Tuning an antibody against a bacterial single-stranded DNA-binding protein

A helix bearing an exposed phenylalanine runs through this site on a bacterial single-stranded DNA-binding protein. The binder is an antibody Fv, with residues marked VH or VL and numbered sequentially along each chain. All structures and binding effects described here are computed predictions, not measurements.

Target: MLKITAIGNLTNDVELKMNEATGKPYAILRIASDRRYKDKDGNRLTDFISIKVRGPLAERCAAFAWKGCKLAASGDFETITFADEPERQPGFLIKATEVEFLSPRRAEDAASSMPAEGVDELAA

Starting design: VH: QITLKESGPTLVKPTQTLTLTCTFSGFSLNKPGIFVSWIRQPPGKALEWLASIYSDDSEENNPSLKSRLTVTKDTSKNQVVLTMTNMDPVDTATYYCARMVLRPRLGFYLDVWGQGTLVTVSS VL: DIQMTQSPSSLSTSVGDRVTITCRASQGFGIPLAWYQQKPGKAPKLLIYAVSRLQSGVASRFSGSGSGTDFTFTISSLQPEDVATYFCQQSFSLPYTFGQGTKLEIK

Folding the sequences together gives this model.
Amino acid sequence: MLKITAIGNLTNDVELKMNEATGKPYAILRIASDRRYKDKDGNRLTDFISIKVRGPLAERCAAFAWKGCKLAASGDFETITFADEPERQPGFLIKATEVEFLSPRRAEDAASSMPAEGVDELAA
Amino acid sequence: QITLKESGPTLVKPTQTLTLTCTFSGFSLNKPGIFVSWIRQPPGKALEWLASIYSDDSEENNPSLKSRLTVTKDTSKNQVVLTMTNMDPVDTATYYCARMVLRPRLGFYLDVWGQGTLVTVSS
Amino acid sequence: DIQMTQSPSSLSTSVGDRVTITCRASQGFGIPLAWYQQKPGKAPKLLIYAVSRLQSGVASRFSGSGSGTDFTFTISSLQPEDVATYFCQQSFSLPYTFGQGTKLEIK
Repeated sequence: MLKITAIGNLTNDVELKMNEATGKPYAILRIASDRRYKDKDGNRLTDFISIKVRGPLAERCAAFAWKGCKLAASGDFETITFADEPERQPGFLIKATEVEFLSPRRAEDAASSMPAEGVDELAA
Repeated sequence: QITLKESGPTLVKPTQTLTLTCTFSGFSLNKPGIFVSWIRQPPGKALEWLASIYSDDSEENNPSLKSRLTVTKDTSKNQVVLTMTNMDPVDTATYYCARMVLRPRLGFYLDVWGQGTLVTVSS
Repeated sequence: DIQMTQSPSSLSTSVGDRVTITCRASQGFGIPLAWYQQKPGKAPKLLIYAVSRLQSGVASRFSGSGSGTDFTFTISSLQPEDVATYFCQQSFSLPYTFGQGTKLEIK
């Protein structure tokens, strides 16, 4: 059992997807988290981690997160192997059970980032 | 084009179980970002959100009523069913079903409502 | 729970007047704020979503603004058909909650 909590800034807007086999919504988030120390040349060191969210949590992420917002995700740490490339080093992700949205959003900021309505176009 | 309609009993006795059916047309519940919610309004009072049902059949319930509420859906019939146990005269209200839509980065909104059905709980 | 408190509770004014209704949240949430119109004996109708965005098919005399915990709904020039009760609603935190309503009447 591997548990992890990560805090960082979302690198892209949330793209809500559907698992066709199960009918469940999901999304893959990616966050950037800066280390507390710099490299020998004074450059920031940034870690990136992918976060899988499913079901109602995925829909909440799509509703409340945006590129650059800070969030915390907690869940299981999982390794990913590539069956078609067995020599490739394993990837990893957080299979999140919880997400906390840490950035407040102002109405004027939301207005300036008018979203494409692809996922919701049938709802209108 | 998009419509929702509530159906079920209009009179229920205290302690009985209420079952309401929402029949909708013009949209599908098997897509992400589209849900059905139940809301009630006691006569002359504020609206109260009861529950929402998601595309994966999971539900979110008002915590004050969680033990009394169950929501199910039948996508082949375009129906959502609310079950509310142990009815009491304070539960007398107009019950609405409504479509709830996800607006990316903006939240969830109840954009189309049914006409509502008055349910009276009385001995 | 996030409580939504509207002011005033009722308002009587003349056709053509500017109408302002306020909604205060017990906790800040930013964007997921809606305004609904409910005419007597009818279901609510969504007018404004995301604080300030006009729902499709809604007249341009309706507008919304605000931030943090304080939100404002405005009718720029009141029309006879605007007699209704108006509600704010937050959709950020469960349970989703509505304001108690503002009854708008014409003198």

At the outset, CDR-H3 lies along the target helix from Glu59 to Phe64, and VL Pro32 and VL Phe92 also rest against that phenylalanine. This design is the first running best.

Mutant 1. Q: Would dropping VH L102I/VL R53K from the panel mean missing a better binder? A: No, drop it; predicted binding declines sharply. In the running best, VH Leu102 sits against target Glu59, Ala62 and Ala63, while VL Arg53 in CDR-L2 hydrogen-bonds to the backbone of target Ala110. Both mutations look conservative, yet the mutant cannot be placed reliably on the target, so the cause stays open.

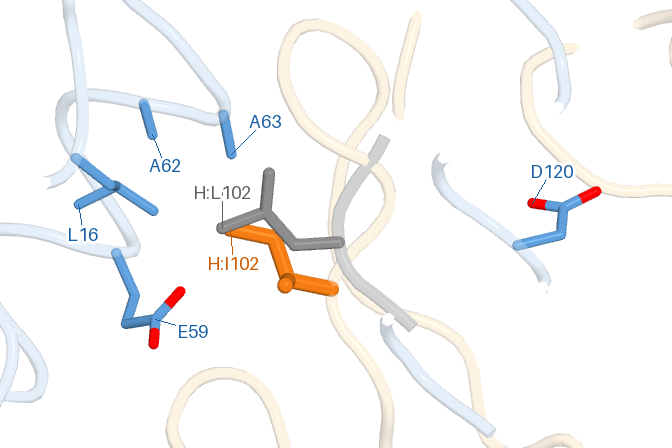
VH L102I near target Glu59, Ala62 and Ala63, with the old side chain gray, the new one orange and target residues blue. In every panel, a dashed line is a polar contact in that particular model; the text counts only contacts that most of the models share.

Mutant 2. Q: If VH P32Y/F35A were made, would binding suffer? A: Yes, it is predicted to suffer badly. In CDR-H1, VH Pro32 contacts target Leu16 and Met18, and VH Phe35 leans on target Glu59. One side chain grows while the other loses its ring. Either could spoil the fit, but no dependable bound structure emerges to tell us which.

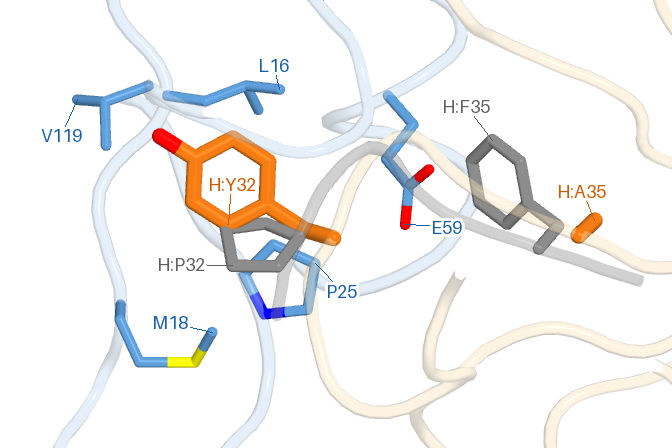
VH P32Y/F35A with target Leu16, Met18 and Glu59.

Mutant 3. Q: After VH R105G, does binding go down? A: No, predicted binding stays about level, and the running best is unchanged. This CDR-H3 residue gives up a salt bridge to target Asp13 and packing against target Trp66 and Pro115, but keeps its backbone hydrogen bonds to target Ala62 and Ala63. It also stops holding a positive charge near the target's own Arg105, which may offset the losses.

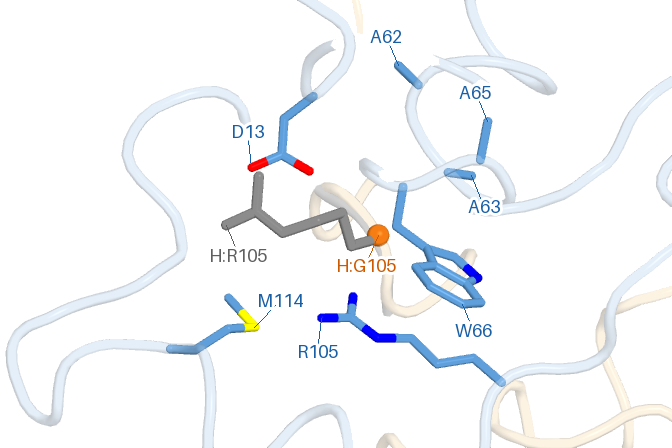
VH R105G with target Asp13, Ala62, Ala63, Trp66 and Arg105.

Mutant 4. Q: Would leaving out VH G107T/VL R53D cost us a better binder? A: No, leave it out; computed binding falls steeply. VH Gly107 in CDR-H3 bonds backbone to backbone with target Ala63, a close approach that may leave no room for threonine. Aspartate cannot donate a side-chain hydrogen bond, so it may forfeit the link from VL Arg53 to target Ala110. Both ideas are conjecture, as the mutant has no trustworthy placement.

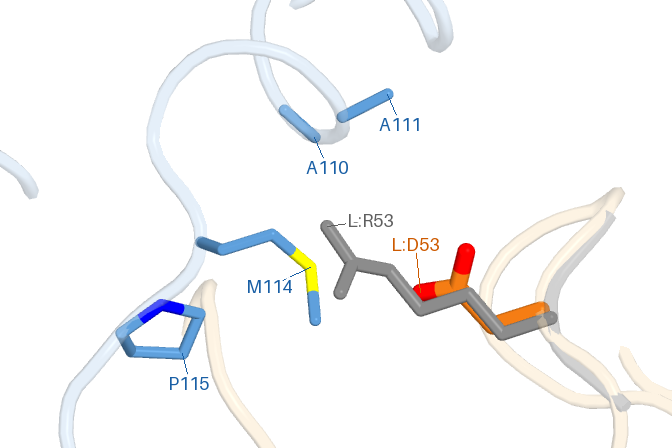
VL R53D, laid onto the earlier design's pose, with target Ala110, Ala111, Met114 and Pro115.

Mutant 5. Q: If VL S91D/F92N were made, would binding suffer? A: No, it is expected to hold steady, and the pair is not carried forward. In CDR-L3, VL Asn92 loses the old ring's contact with target Phe64 but makes a backbone hydrogen bond to target Arg60. VL Asp91 now presses on target Phe64, which serine only grazes. These exchanges may roughly cancel.

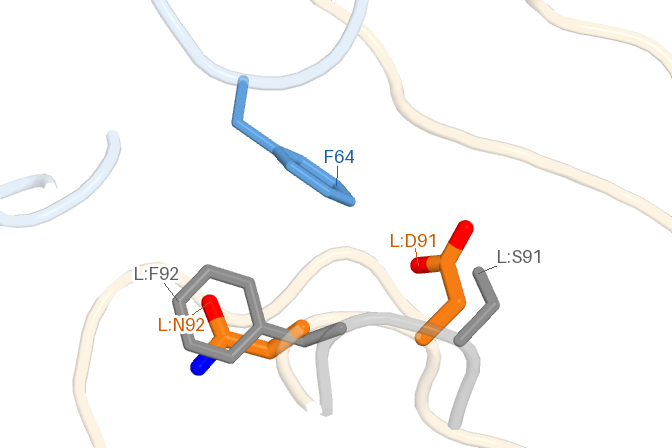
VL S91D/F92N with target Phe64.

Mutant 6. Q: Does binding go down after VH P32N/G33R? A: Yes, the prediction is far worse. VH Pro32 normally lies against target Leu16 and Met18, while VH Gly33 just brushes target Leu16 and Glu59. A polar amide may suit that greasy patch poorly, or arginine may crowd it, but there is no reliable complex to check.

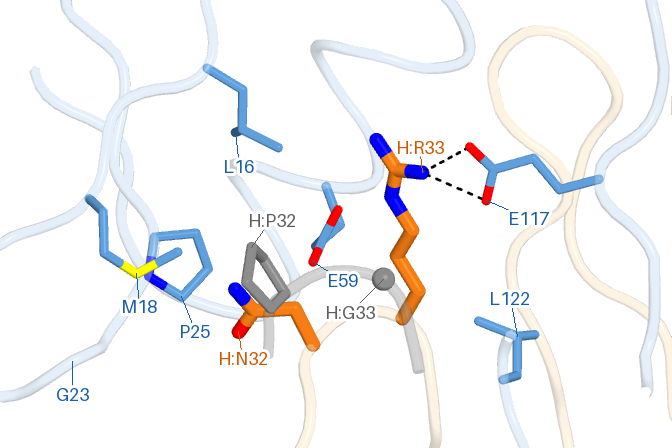
VH P32N/G33R with target Leu16, Met18 and Glu59.

Mutant 7. Q: Would dropping VH P32H/VL V51T mean missing a better binder? A: Yes, keep it; it is predicted to bind better and becomes the running best. VH His32 retains the contacts with target Leu16 and Met18, and VL position 51 in CDR-L2 has no lasting target contact before or after. In CDR-H2, VH Tyr54 gains packing against target Glu59, and VH Asp56 gains a salt bridge to target Lys24. The benefit may be indirect, and neither mutation can claim it alone.

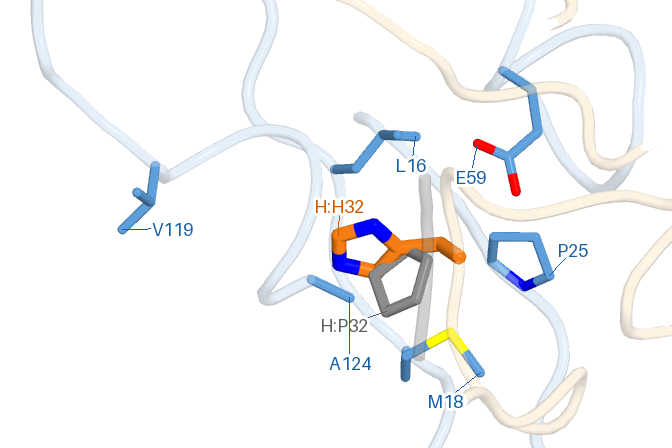
VH P32H with target Leu16, Met18 and Pro25.

Mutant 8. Q: If VL I31N were made, would binding suffer? A: Yes, modelled binding weakens, so isoleucine stays. VL Ile31 in CDR-L1 lies along target Arg105, Arg106, Ala107 and Ala110, whereas asparagine rests only on target Asp109. The branched hydrocarbon probably covers this stretch better than a polar amide.

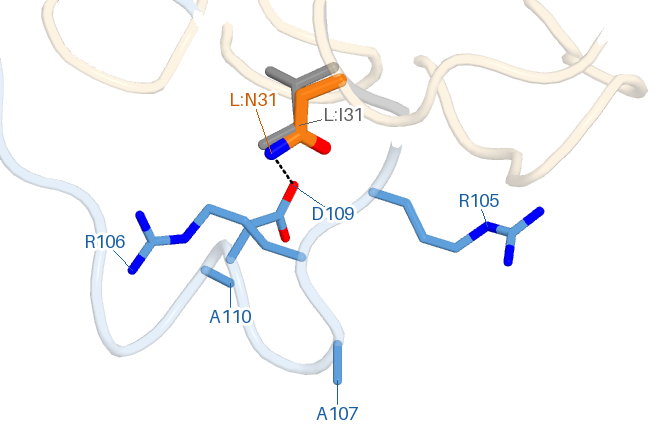
VL I31N with target Arg105, Arg106, Ala107, Asp109 and Ala110.

Mutant 9. Q: After VH S55H/VL F29L, does binding go down? A: Yes, predicted binding drops a long way. VH Ser55 in CDR-H2 only skims target Gly23 and Pro25, and histidine adds a hydrogen bond to that glycine's backbone. VL position 29 in CDR-L1 remains marginal. Meanwhile, CDR-H3 loses packing against target Ala62 and Trp66, along with the bond from VH Gly107 to target Ala63. These central losses plausibly outweigh the new bond.

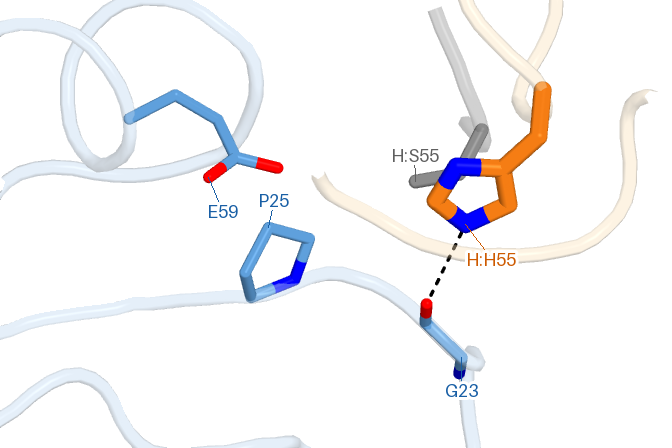
VH S55H with target Gly23, Pro25 and Glu59.

Mutant 10. Q: Would we miss a better binder by setting aside VH S55Q/R103E? A: No, set it aside; computed binding is much weaker. VH Gln55 also reaches the backbone of target Gly23, and VH position 103 in CDR-H3 trades a faint touch on target Ala63 for packing on target Gly118. Despite further gains, including a hydrogen bond from VH Tyr54 to target Glu59, VH Leu102 loses target Glu59 and Ala62, and VH Arg105 loses target Trp66. A larger residue at VH 55 may unseat CDR-H3, though neither replacement is tested alone.

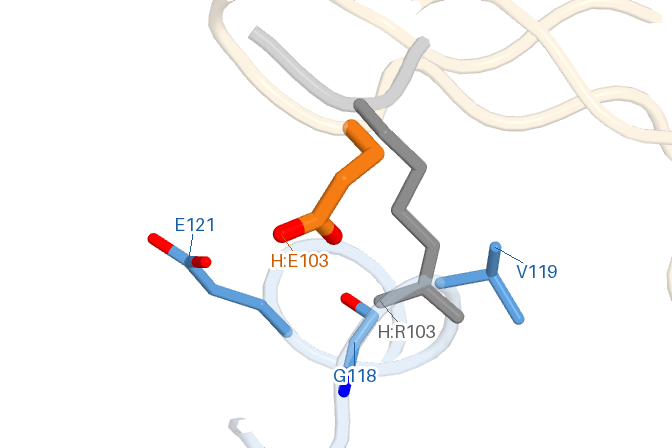
VH R103E with target Gly118, Val119 and Glu121.

Mutant 11. Q: If VH Y54F/S58M were made, would binding suffer? A: Yes, a large loss is predicted. Both original CDR-H2 residues sit against target Pro56, and VH Tyr54 also meets target Glu59. The missing tyrosine hydroxyl or the bulkier methionine could be responsible, but the mutant's position on the target is too uncertain to say.

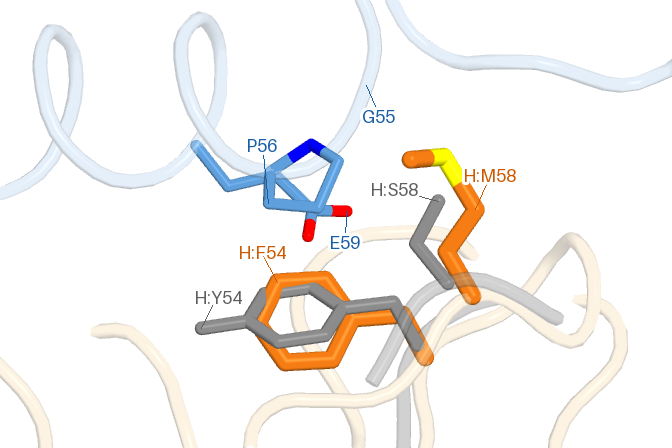
VH Y54F/S58M with target Gly55, Pro56 and Glu59.

Mutant 12. Q: Does binding go down after VL F29D? A: No, predicted binding goes up, making this the running best. VL Phe29 hardly reaches target Pro104 and Arg105. Aspartate settles against the proline and forms a backbone-to-backbone hydrogen bond with the arginine. VL Arg53 also gains a bond to the backbone of target Ala111, although VH Tyr54 and VL Ile31 each lose some packing. A smaller, acidic residue may let CDR-L1 approach this basic stretch, even without a salt bridge.

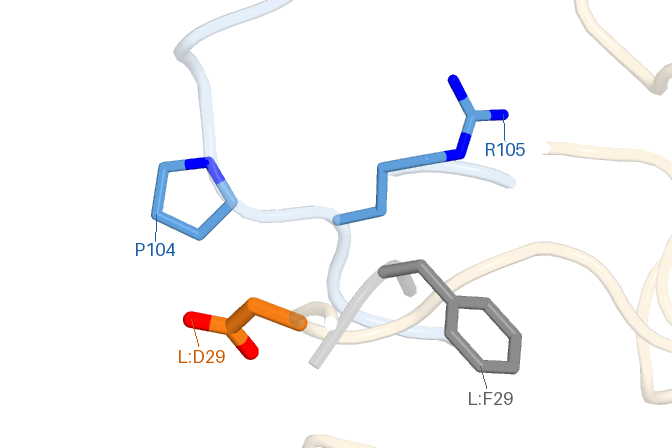
VL F29D with target Pro104 and Arg105.

Mutant 13. Q: Would dropping VH H32P/F35I mean missing a better binder? A: Yes, keep it; modelled binding improves, and it becomes the running best. The restored VH Pro32 keeps histidine's contacts with target Met18 and Pro25 but not Leu16. VH Ile35 only grazes target Glu59, where phenylalanine packs, and VH Tyr54 regains its contact with that glutamate. These shifts do not clearly explain the gain or say which mutation supplies it.

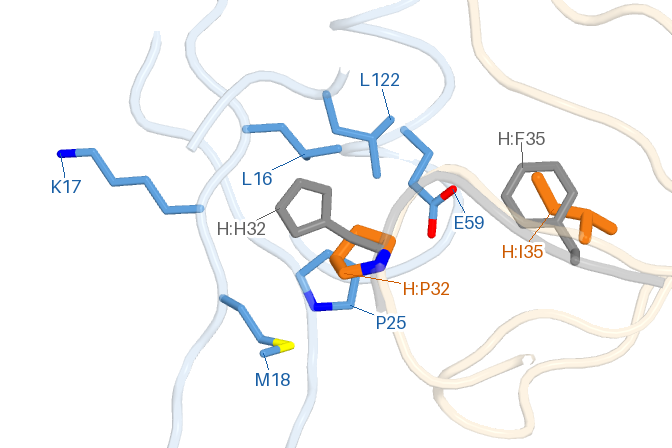
VH H32P/F35I with target Leu16, Met18, Pro25 and Glu59.

Mutant 14. Q: If VH I34V were made, would binding suffer? A: No, it is predicted to hold steady, and the running best keeps isoleucine. VH Ile34 in CDR-H1 has no persistent target contact at this stage, while valine meets target Ala123. That residue lies near the end of the chain, where a small contact may be worth little.

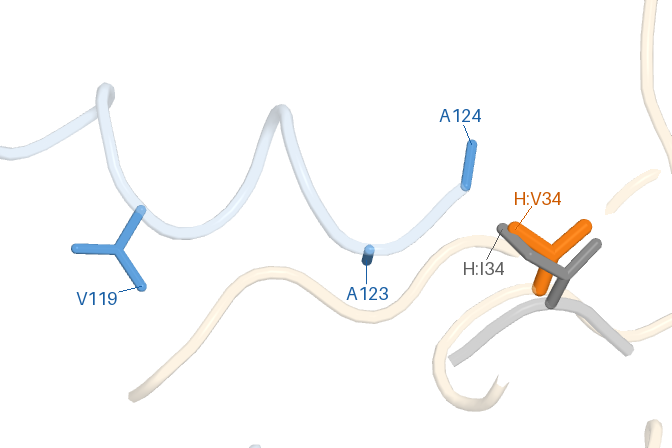
VH I34V with target Val119, Ala123 and Ala124.

Mutant 15. Q: After VH L102F/VL S56G, does binding go down? A: Yes, computed binding falls heavily. VH Phe102 keeps leucine's contacts with target Ala62 and Ala63 but exchanges target Glu59 for Leu16. VL position 56 in CDR-L2 makes no regular contact either way. The ring may fit the helix less well, although a loop loosened by glycine could also contribute.

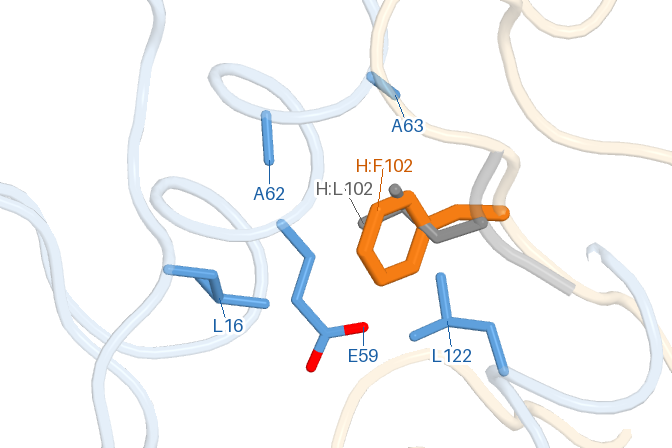
VH L102F with target Leu16, Glu59, Ala62 and Ala63.

Mutant 16. Q: Would leaving out VH R99D/VL R53K cost us a better binder? A: No, leave it out; predicted binding declines greatly. VH position 99 in CDR-H3 goes from no stable contact to brushing target Ala123, and VL Lys53 loses arginine's light touches on target Ala110 and Ser112 through Pro115. Elsewhere, VH Pro32 loses target Pro25, and VH Gly33 loses its backbone hydrogen bond to target Glu59. The charge reversal may disturb CDR-H1, but the two mutations are not separated.

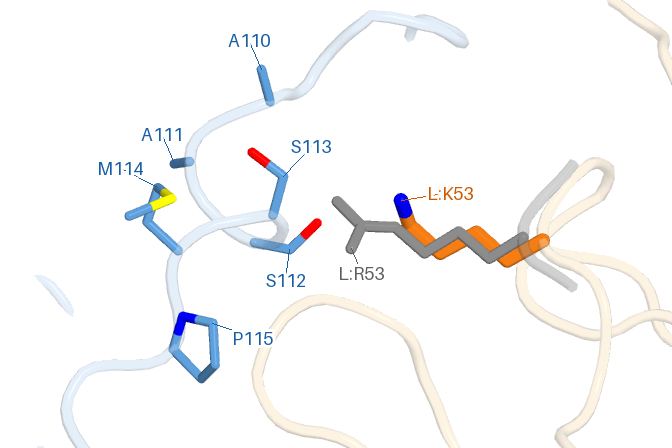
VL R53K with target residues Ala110 through Pro115.

The overall best is mutant 13, which is predicted to bind far better than the start. It carries VH F35I and VL F29D/V51T, with VH position 32 back to proline.

Final design: VH: QITLKESGPTLVKPTQTLTLTCTFSGFSLNKPGIIVSWIRQPPGKALEWLASIYSDDSEENNPSLKSRLTVTKDTSKNQVVLTMTNMDPVDTATYYCARMVLRPRLGFYLDVWGQGTLVTVSS VL: DIQMTQSPSSLSTSVGDRVTITCRASQGDGIPLAWYQQKPGKAPKLLIYATSRLQSGVASRFSGSGSGTDFTFTISSLQPEDVATYFCQQSFSLPYTFGQGTKLEIK

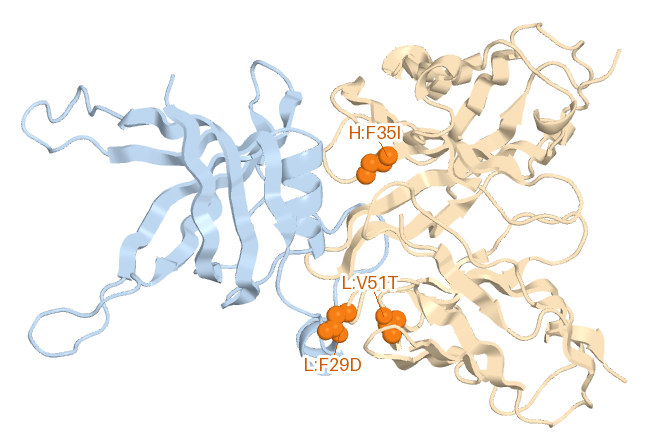
The final complex, with the target pale blue, the binder pale orange and side chains that differ from the start as orange spheres.

What does this target want? The predictions favor a close fit along its helix from Glu59 to Phe64. Leucine at VH 102 and phenylalanine at VH 108 supply nonpolar packing, while the backbone of VH 105 to 107 bonds to target Ala62 and Ala63. The side chain at VH 105 appears dispensable. VL Pro32 and VL Phe92 cover target Phe64, although a polar pair at VL 91 and 92 is tolerated.

Around that core, the favored design has glycine at VH 33, isoleucine at VH 35, tyrosine at VH 54, small serines at VH 55 and 58, and aspartate at VH 56 facing target Lys24. The clearest single-mutation preferences are aspartate over phenylalanine at VL 29 and nonpolar isoleucine over asparagine at VL 31.

The predictions argue against enlarging VH 33, 55, 58 or 107, and against replacing VH Leu102, VH Arg99 or VL Arg53, though all these cautions come from paired mutations. They also disfavor adding a contact at the rim when CDR-H3 loses part of its hold on the helix in exchange.